# Mutations in a nanobody designed against ferrous iron transport protein A

The starting design was a 124-residue nanobody (VHH) that had no reliably defined position on its target, ferrous iron transport protein A from Bifidobacterium. Nothing was tested in the laboratory: all structures and effects on binding were computed.

Target sequence: MALPRQIPSGARVVVRVIEGVDPADGRTKFRDFVGHVLAWDGRTLELSRDAAANGSRPQQRVSIDADTIATLKPVPERPRVRP

Starting nanobody sequence: EVQLVESGGGLVKPGGSLRLSCAASGFTFSDYDMAWFRQAPGKEREFVSAIFRLGTTEYADSVKGRFTISRDNAKNSLYLQMNSLRAEDTAVYYCAADNKKIIPEWTPSEMDYWGQGTLVTVSS

Predicted structure:
């Protein structure tokens, strides 16, 4: 899978990350991160991971190596909650 | 051998400033996310600030607006500028490093390497 050379800062993306192989069946394990791009240099993605919609997890800043990214796709912004 | 060596601690009056440094060796500094933690007497080691390898920063709420983290990859060095110091900032400050692919939280157990610490005392 080819990753883009440039991702605009502030873009909302979903990033599917390879977490390893399930020892029970040998299948690849994935984890998805949704958030806004803070920085991207082609080797490392820094992402402001969205808080969980149900409040179970706060917003987090994460660093993801490109070598672990299976897919990266733009996604629409969440509907905003009025203040 | 990996080493992280902090310096710049000392005694300062409330409202004063200090600049901490951490010299790193034994690993490729630009591949690591870096952090400052602190531990006051009788308390658990707590997160202060972090700077990711591309320069994104994060701060504990208690230090936002007063502390500024920075790094210089050419000098393999991490810095913490501490302004408007308060008595509750008194602690041993530790430099820490981590290169995990994903760091969802900044906790002491997630760090790969630690420095020996430098003491900051804020007192009248």
């Amino acid at each position: 899978m080819a990753l883009p050379r440039q991702i605009p800062s502030g873009a909302r993306v979903v990033v599917r990350v390879i977490e390893g192989v399930d020892p029970a069946d040998g299948r690849t394990k994935f984890r998805d991160f949704v958030g806004h791009v803070l920085a991207w240099d082609g080797r490392t993605l820094e992402l402001s991971r969205d808080a969980a919609a149900n409040g179970s997890r706060p917003q987090q800043r994460v660093s993801i190596d490109a070598d672990t990214i299976a897919t990266l796709k733009p996604v629409p912004e969440r509907p905003r909650v009025r203040p | 051998e990996v080493q992280l060596v902090e310096s710049g601690g000392g005694l300062v009056k409330p409202g004063g400033s200090l600049r901490l440094s951490c010299a790193a060796s034994g690993f490729t500094f630009s591949d690591y996310d870096m952090a400052w933690f602190r531990q006051a007497p009788g308390k658990e080691r707590e997160f202060v600030s972090a700077i990711f390898r591309l320069g994104t920063t994060e701060y504990a709420d208690s230090v936002k607006g007063r502390f500024t983290i920075s790094r210089d990859n050419a000098k393999n060095s991490l810095y913490l500028q501490m302004n408007s110091l308060r008595a509750e900032d008194t602690a041993v400050y530790y430099c820490a490093a981590d290169n995990k692919k994903i760091i969802p939280e900044w906790t002491p157990s997630e760090m790969d390497y630690w420095g020996q610490g430098t003491l900051v005392t804020v007192s009248s």

Residues were numbered sequentially along each chain, not by an antibody scheme. Each mutant was made from and compared with the current lead, initially the starting design.

1. Leu54Asn and Glu58Tyr were made in the binder's CDR2, where neither original residue had assignable contacts. Predicted affinity was lower. The mutant also lacked a dependable placement, so no structural cause could be identified.

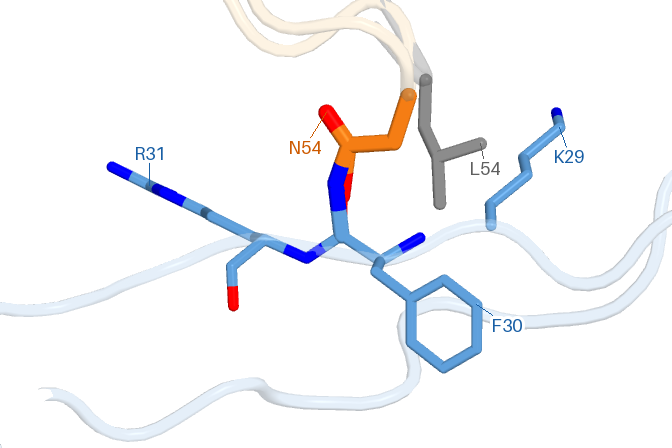
Leu54Asn in superimposed binders, with the old side chain gray, the new one orange, and target Lys29, Phe30 and Arg31 blue. Throughout, dashed lines are the polar contacts of just the one model drawn; the text goes by what most predictions agree on, which may be fewer bonds.

2. Arg53Tyr exchanged a positive CDR2 side chain, whose partners were unknown, for an aromatic one. The mutant was predicted to bind worse, and its position remained too uncertain to show why.

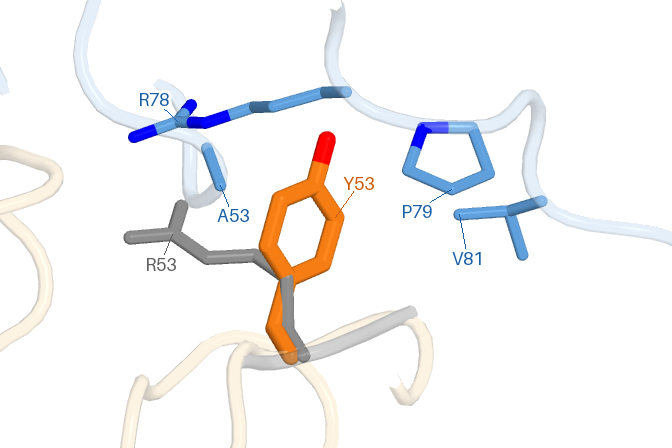
Arg53Tyr in superimposed binders, with target Ala53, Arg78, Pro79 and Val81.

3. Thr56Ile in CDR2 and Pro104Leu in CDR3 put larger hydrophobic side chains at two positions with no established contacts. This was expected to be a weaker binder. Again, no clear interface emerged.

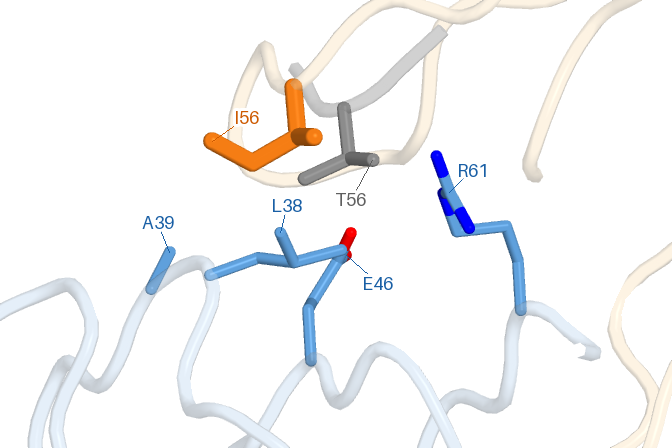
Thr56Ile with target Leu38, Ala39, Glu46 and Arg61.

4. Glu105Arg and Glu110Thr replaced two acidic CDR3 residues whose contacts were likewise undefined. Predicted affinity was higher, and the mutant became the current lead. The nanobody now took a defined position against the target's strands, although neither new residue touched the target consistently. The effect may have been indirect, through loop shape or reduced negative charge, and could not be assigned to either mutation.

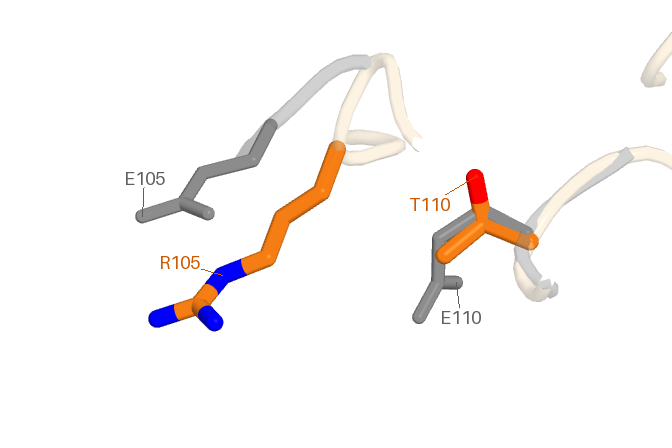
Glu105Arg and Glu110Thr in superimposed binders, with no target residue near enough to draw.

5. Arg53Asn and Thr57Tyr altered CDR2. Arg53 had rested against target Thr44 and made a backbone hydrogen bond to target Glu46, while Thr57 had made one to target Arg61. The mutant was predicted to bind much worse and could no longer be placed reliably. Backbone bonds need no particular side chain, so the mutations may have disturbed the loop shape that aligned them.

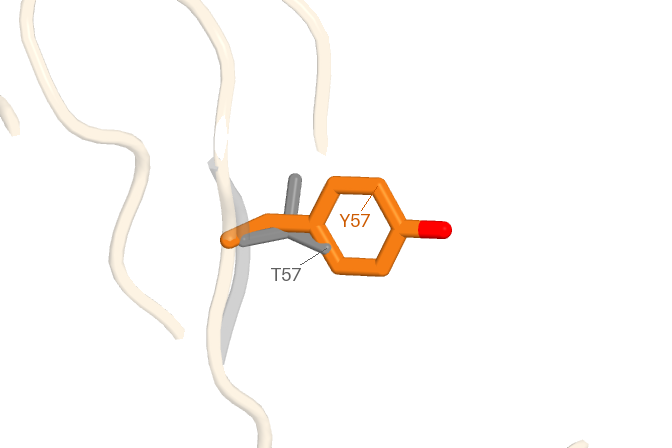
Thr57Tyr in superimposed binders, with no target residue near enough to draw.

6. Glu58Trp and Ile102Gln changed two peripheral residues: Glu58 had grazed target Arg61, and Ile102 had brushed target Ser63 and Thr68. Predicted affinity was much lower, and the binding position became uncertain. Such light contacts did not explain the loss, though tryptophan's bulk or glutamine's polarity may have fitted poorly.

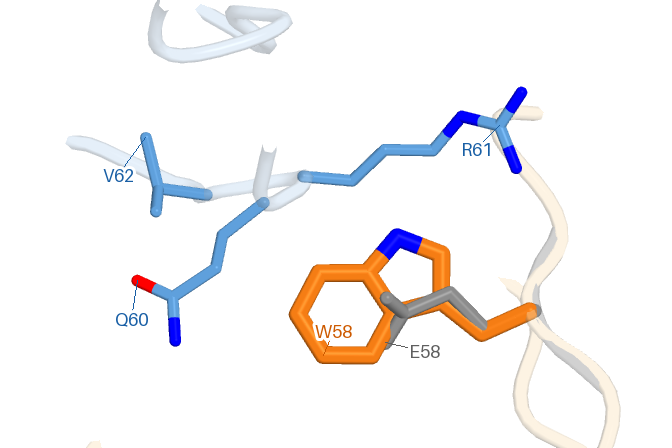
Glu58Trp in superimposed binders, with target Gln60, Arg61 and Val62.

7. Phe52Gly was combined with Thr56Ile. Phe52 had lain against target Glu46, Arg61, Val62 and Ser63, while Thr56 had contacted target Leu38 and Arg61 and hydrogen-bonded to Glu46 through both backbone and side chain. The mutant was expected to be a much weaker binder, with no clear interface. Removing a broad packing ring, a bonding hydroxyl or both was the likely cause.

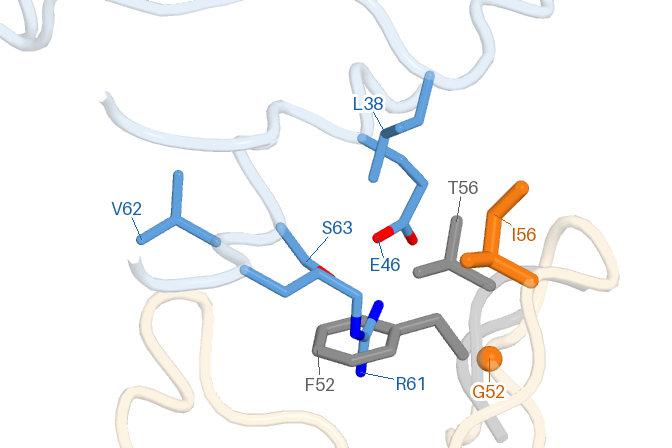
Phe52Gly and Thr56Ile with target Leu38, Glu46, Arg61, Val62 and Ser63.

8. Pro104Ile replaced a CDR3 proline that had made no lasting contact with the target. The mutant was predicted to bind better and became the current lead. Ile104 settled against target Phe33 and Val62, probably covering a hydrophobic patch that the compact, constrained proline had not reached.

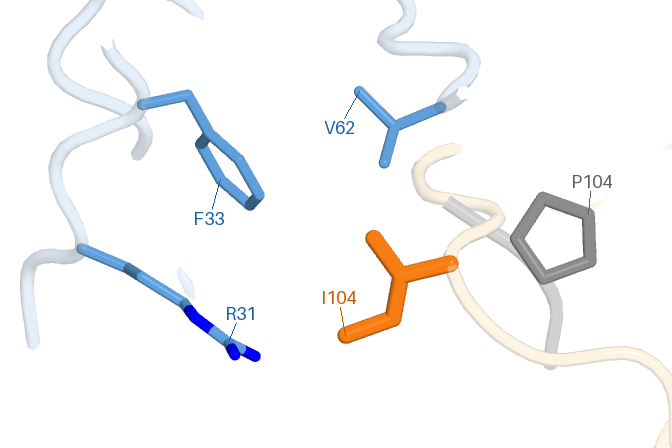
Pro104Ile in superimposed binders, with target Arg31, Phe33 and Val62.

9. Asp31Tyr in CDR1 was paired with Leu54Val. Asp31 had formed a salt bridge with target Arg43. Leu54 had nestled among target Ala39, Trp40, Asp41, Thr44 and Glu46, with a backbone hydrogen bond to the last. Predicted affinity was far lower, and no dependable placement remained. The shorter valine may have filled that site poorly, but its effect could not be separated from that of Tyr31.

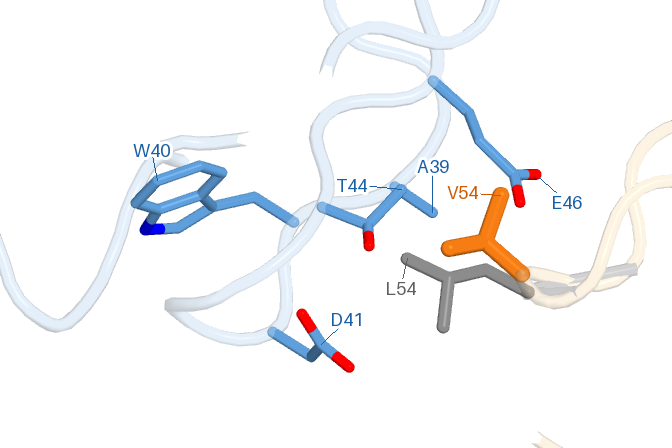
Leu54Val in superimposed binders, with target Ala39, Trp40, Asp41, Thr44 and Glu46.

10. Thr56Ser was made with the reversion Ile104Pro. Thr56 had touched target Leu38, Glu46 and Arg61, hydrogen-bonding to Glu46, and Ile104 had covered target Phe33 and Val62. The mutant was predicted to bind much worse and lost its defined position. Mutant 4 had held a position with Pro104 and differed only at residue 56, suggesting that threonine's methyl group mattered even when a hydroxyl was retained.

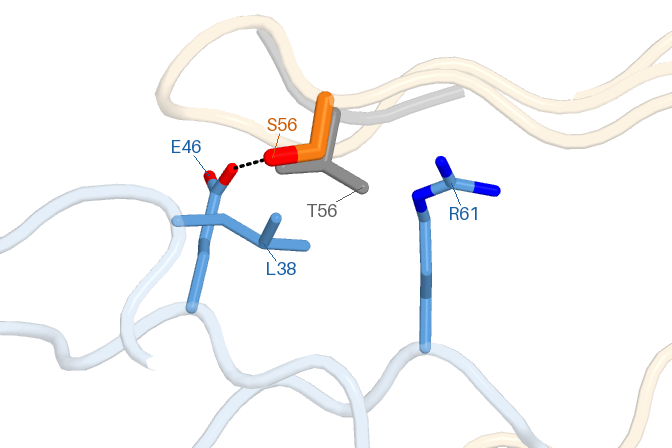
Thr56Ser with target Leu38, Glu46 and Arg61.

11. Thr56Ile alone changed the same threonine, which had sat against target Leu38 and Arg61 while bonding to Glu46. A much weaker binder was expected, and the interface was no longer resolved. Isoleucine kept the branching but added bulk and lacked the hydroxyl, which probably deprived the target's carboxylate of a hydrogen-bond partner.

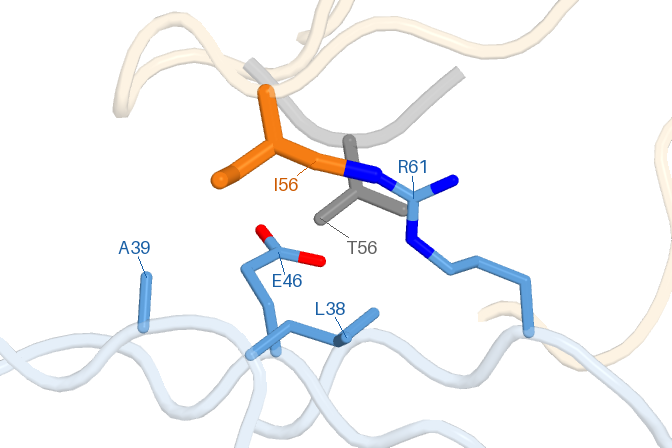
Thr56Ile with target Leu38, Ala39, Glu46 and Arg61.

12. Lys101Gly and Ile102Leu altered CDR3. Lys101 had contacted target Asp65, Asp67 and Thr68, with a backbone-to-backbone hydrogen bond to Asp65 and a salt bridge to Asp67; Ile102 had touched target Val17. Predicted affinity was lower. Gly101 only skimmed target Ser63, while Leu102 met target Phe33 and took over the backbone bond to Ser63 from binder Ile103. Binder Thr56 also lost its packing against target Glu46. The loop appeared to have slipped along the target strand, perhaps aided by glycine's flexibility.

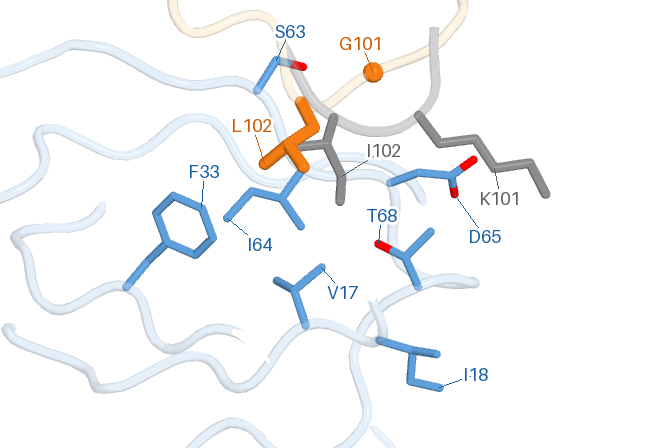
Lys101Gly and Ile102Leu with target Val17, Phe33, Ser63, Asp65 and Thr68.

13. Asp31Glu lengthened the acidic side chain that had paired with target Arg43. Predicted affinity was essentially unchanged, and the current lead was kept. Glu31 made only glancing contact with that arginine, suggesting that the salt bridge contributed little.

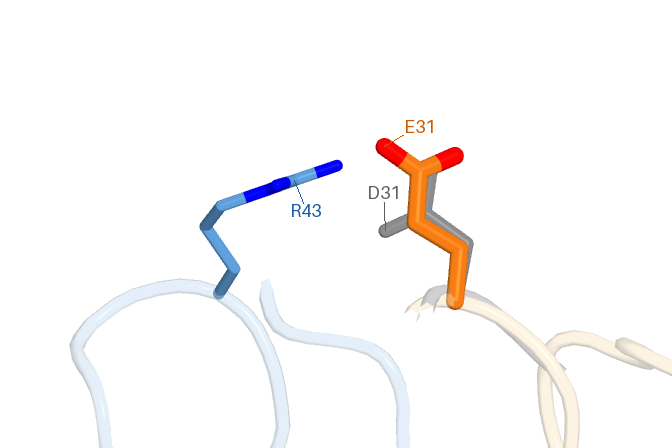
Asp31Glu with target Arg43.

14. Thr57Tyr was combined with Ile104Val. The backbone of Thr57 had bonded to target Arg61, and Ile104 had rested on target Phe33 and Val62. The mutant was predicted to bind worse. Tyr57 lost the hydrogen bond and scarcely reached Arg61, whereas Val104 kept both partners. The missing bond was a plausible cause, although the smaller valine may also have contributed.

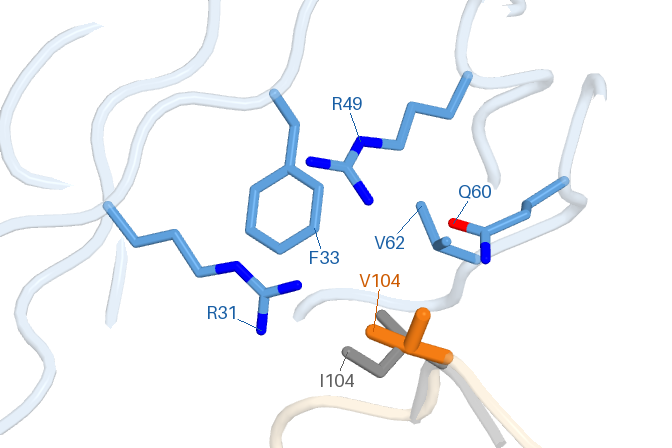
Ile104Val with target Arg31, Phe33, Arg49, Gln60 and Val62.

15. Arg53Ser and Lys101Ile removed two positive charges. Arg53 had engaged target Thr44 and Glu46, and Lys101 had engaged target Asp65, Asp67 and Thr68. Predicted affinity was much lower, with no trustworthy binding position. Both original residues had made backbone hydrogen bonds, so altered loop geometry may have mattered as well as charge.

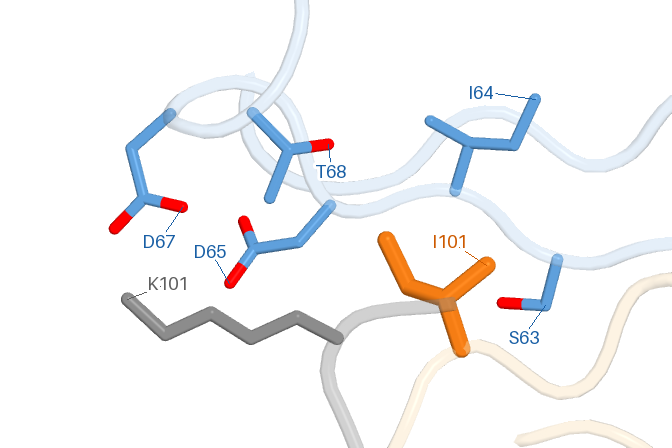
Lys101Ile in superimposed binders, with target Ser63, Ile64, Asp65, Asp67 and Thr68.

16. Asp33Ala in CDR1 was paired with Ile104Tyr. Binder Asp33 had sat near the similarly charged target Glu46, and Ile104 had contacted target Phe33 and Val62. The mutant was expected to be a much stronger binder and became the current lead. Ala33 made no persistent contact, while Tyr104 kept both hydrophobic partners and added target Arg31 and Gln60. Binder Ile102 gained contacts with target Glu19 and Phe33, although binder Arg53 lost its packing against target Thr44 and approached the positive target Arg43. Relief of acidic repulsion and broader aromatic packing were both plausible causes.

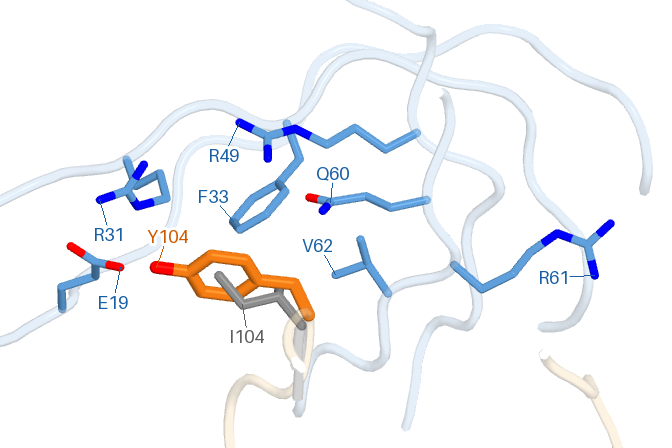
Ile104Tyr with target Glu19, Arg31, Phe33, Gln60 and Val62.

17. Lys101Pro was made with the reversion Tyr104Ile. Lys101 had contacted target Asp65, Asp67 and Thr68, and Tyr104 had spanned target Arg31, Phe33, Gln60 and Val62. The mutant was predicted to bind about equally well, and the current lead stayed. Pro101 kept the packing and backbone bond with Asp65 but lost the salt bridge to Asp67. Ile104 touched only Phe33 and Val62, and binder Ile102 lost target Glu19, Phe33 and Thr68. Tolerance of these losses hinted that Asp33Ala had supplied much of the preceding gain, unless proline compensated by stiffening the loop.

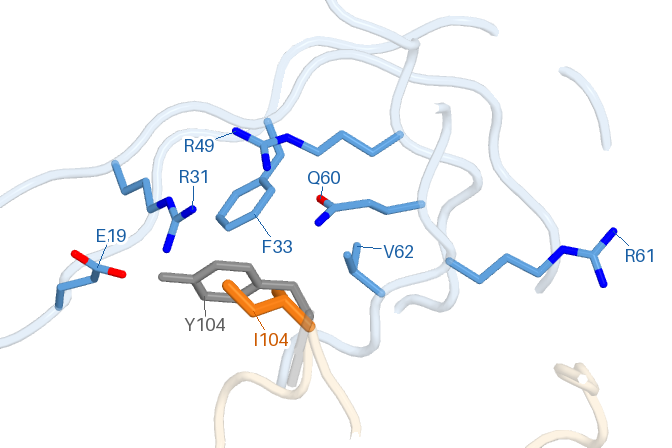
Tyr104Ile with target Glu19, Arg31, Phe33, Gln60 and Val62.

18. Ile103Val shortened a CDR3 residue whose backbone had hydrogen-bonded to that of target Ser63. Predicted affinity was lower. Val103 kept the bond, so the contacts did not explain the result; the extra carbon may have supported the loop internally.

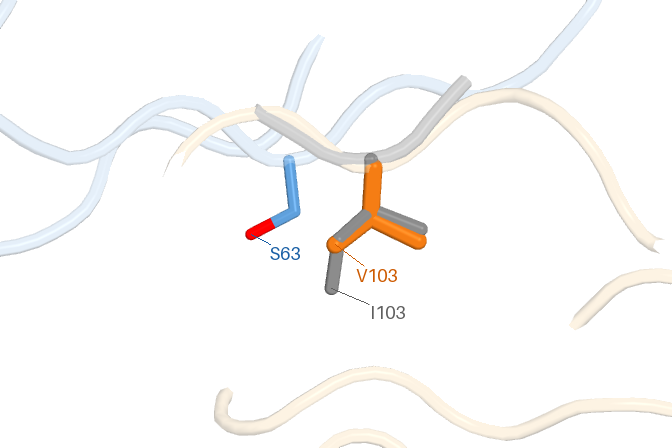
Ile103Val with target Ser63.

The best design overall was mutant 16, which carried Asp33Ala, Pro104Tyr, Glu105Arg and Glu110Thr. It was predicted to bind much better than the starting design, through a confidently modelled interface.

Final nanobody sequence: EVQLVESGGGLVKPGGSLRLSCAASGFTFSDYAMAWFRQAPGKEREFVSAIFRLGTTEYADSVKGRFTISRDNAKNSLYLQMNSLRAEDTAVYYCAADNKKIIYRWTPSTMDYWGQGTLVTVSS

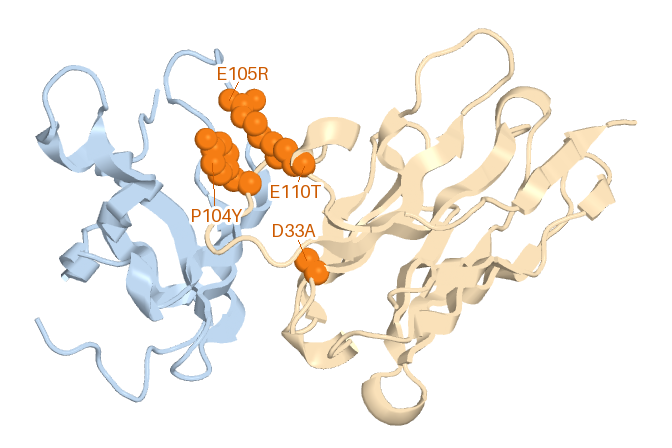
The whole final complex, with the target pale blue, the binder pale orange and side chains differing from the start as orange spheres.

The predictions favored a binder that gripped the target's strands with two loops. CDR2 made backbone bonds to target Glu46 and Arg61, and did best with aromatic Phe52, Arg53 pairing with target Asp41, hydrophobic Leu54, and threonines at 56 and 57. The evidence was clearest for Thr56, which appeared to need both its hydroxyl and its methyl group. In CDR3, the predictions favored backbone bonds from positions 101 and 103 to target Asp65 and Ser63, isoleucines at 102 and 103, and isoleucine or tyrosine at 104 over target Phe33 and Val62. The salt bridges from binder positions 31 and 101 seemed less important. The predictions argued against trimming the packing residues, adding bulky aromatics at 57 or 58, and keeping acidic residues at 33, 105 and 110, although most of that evidence came from paired mutations.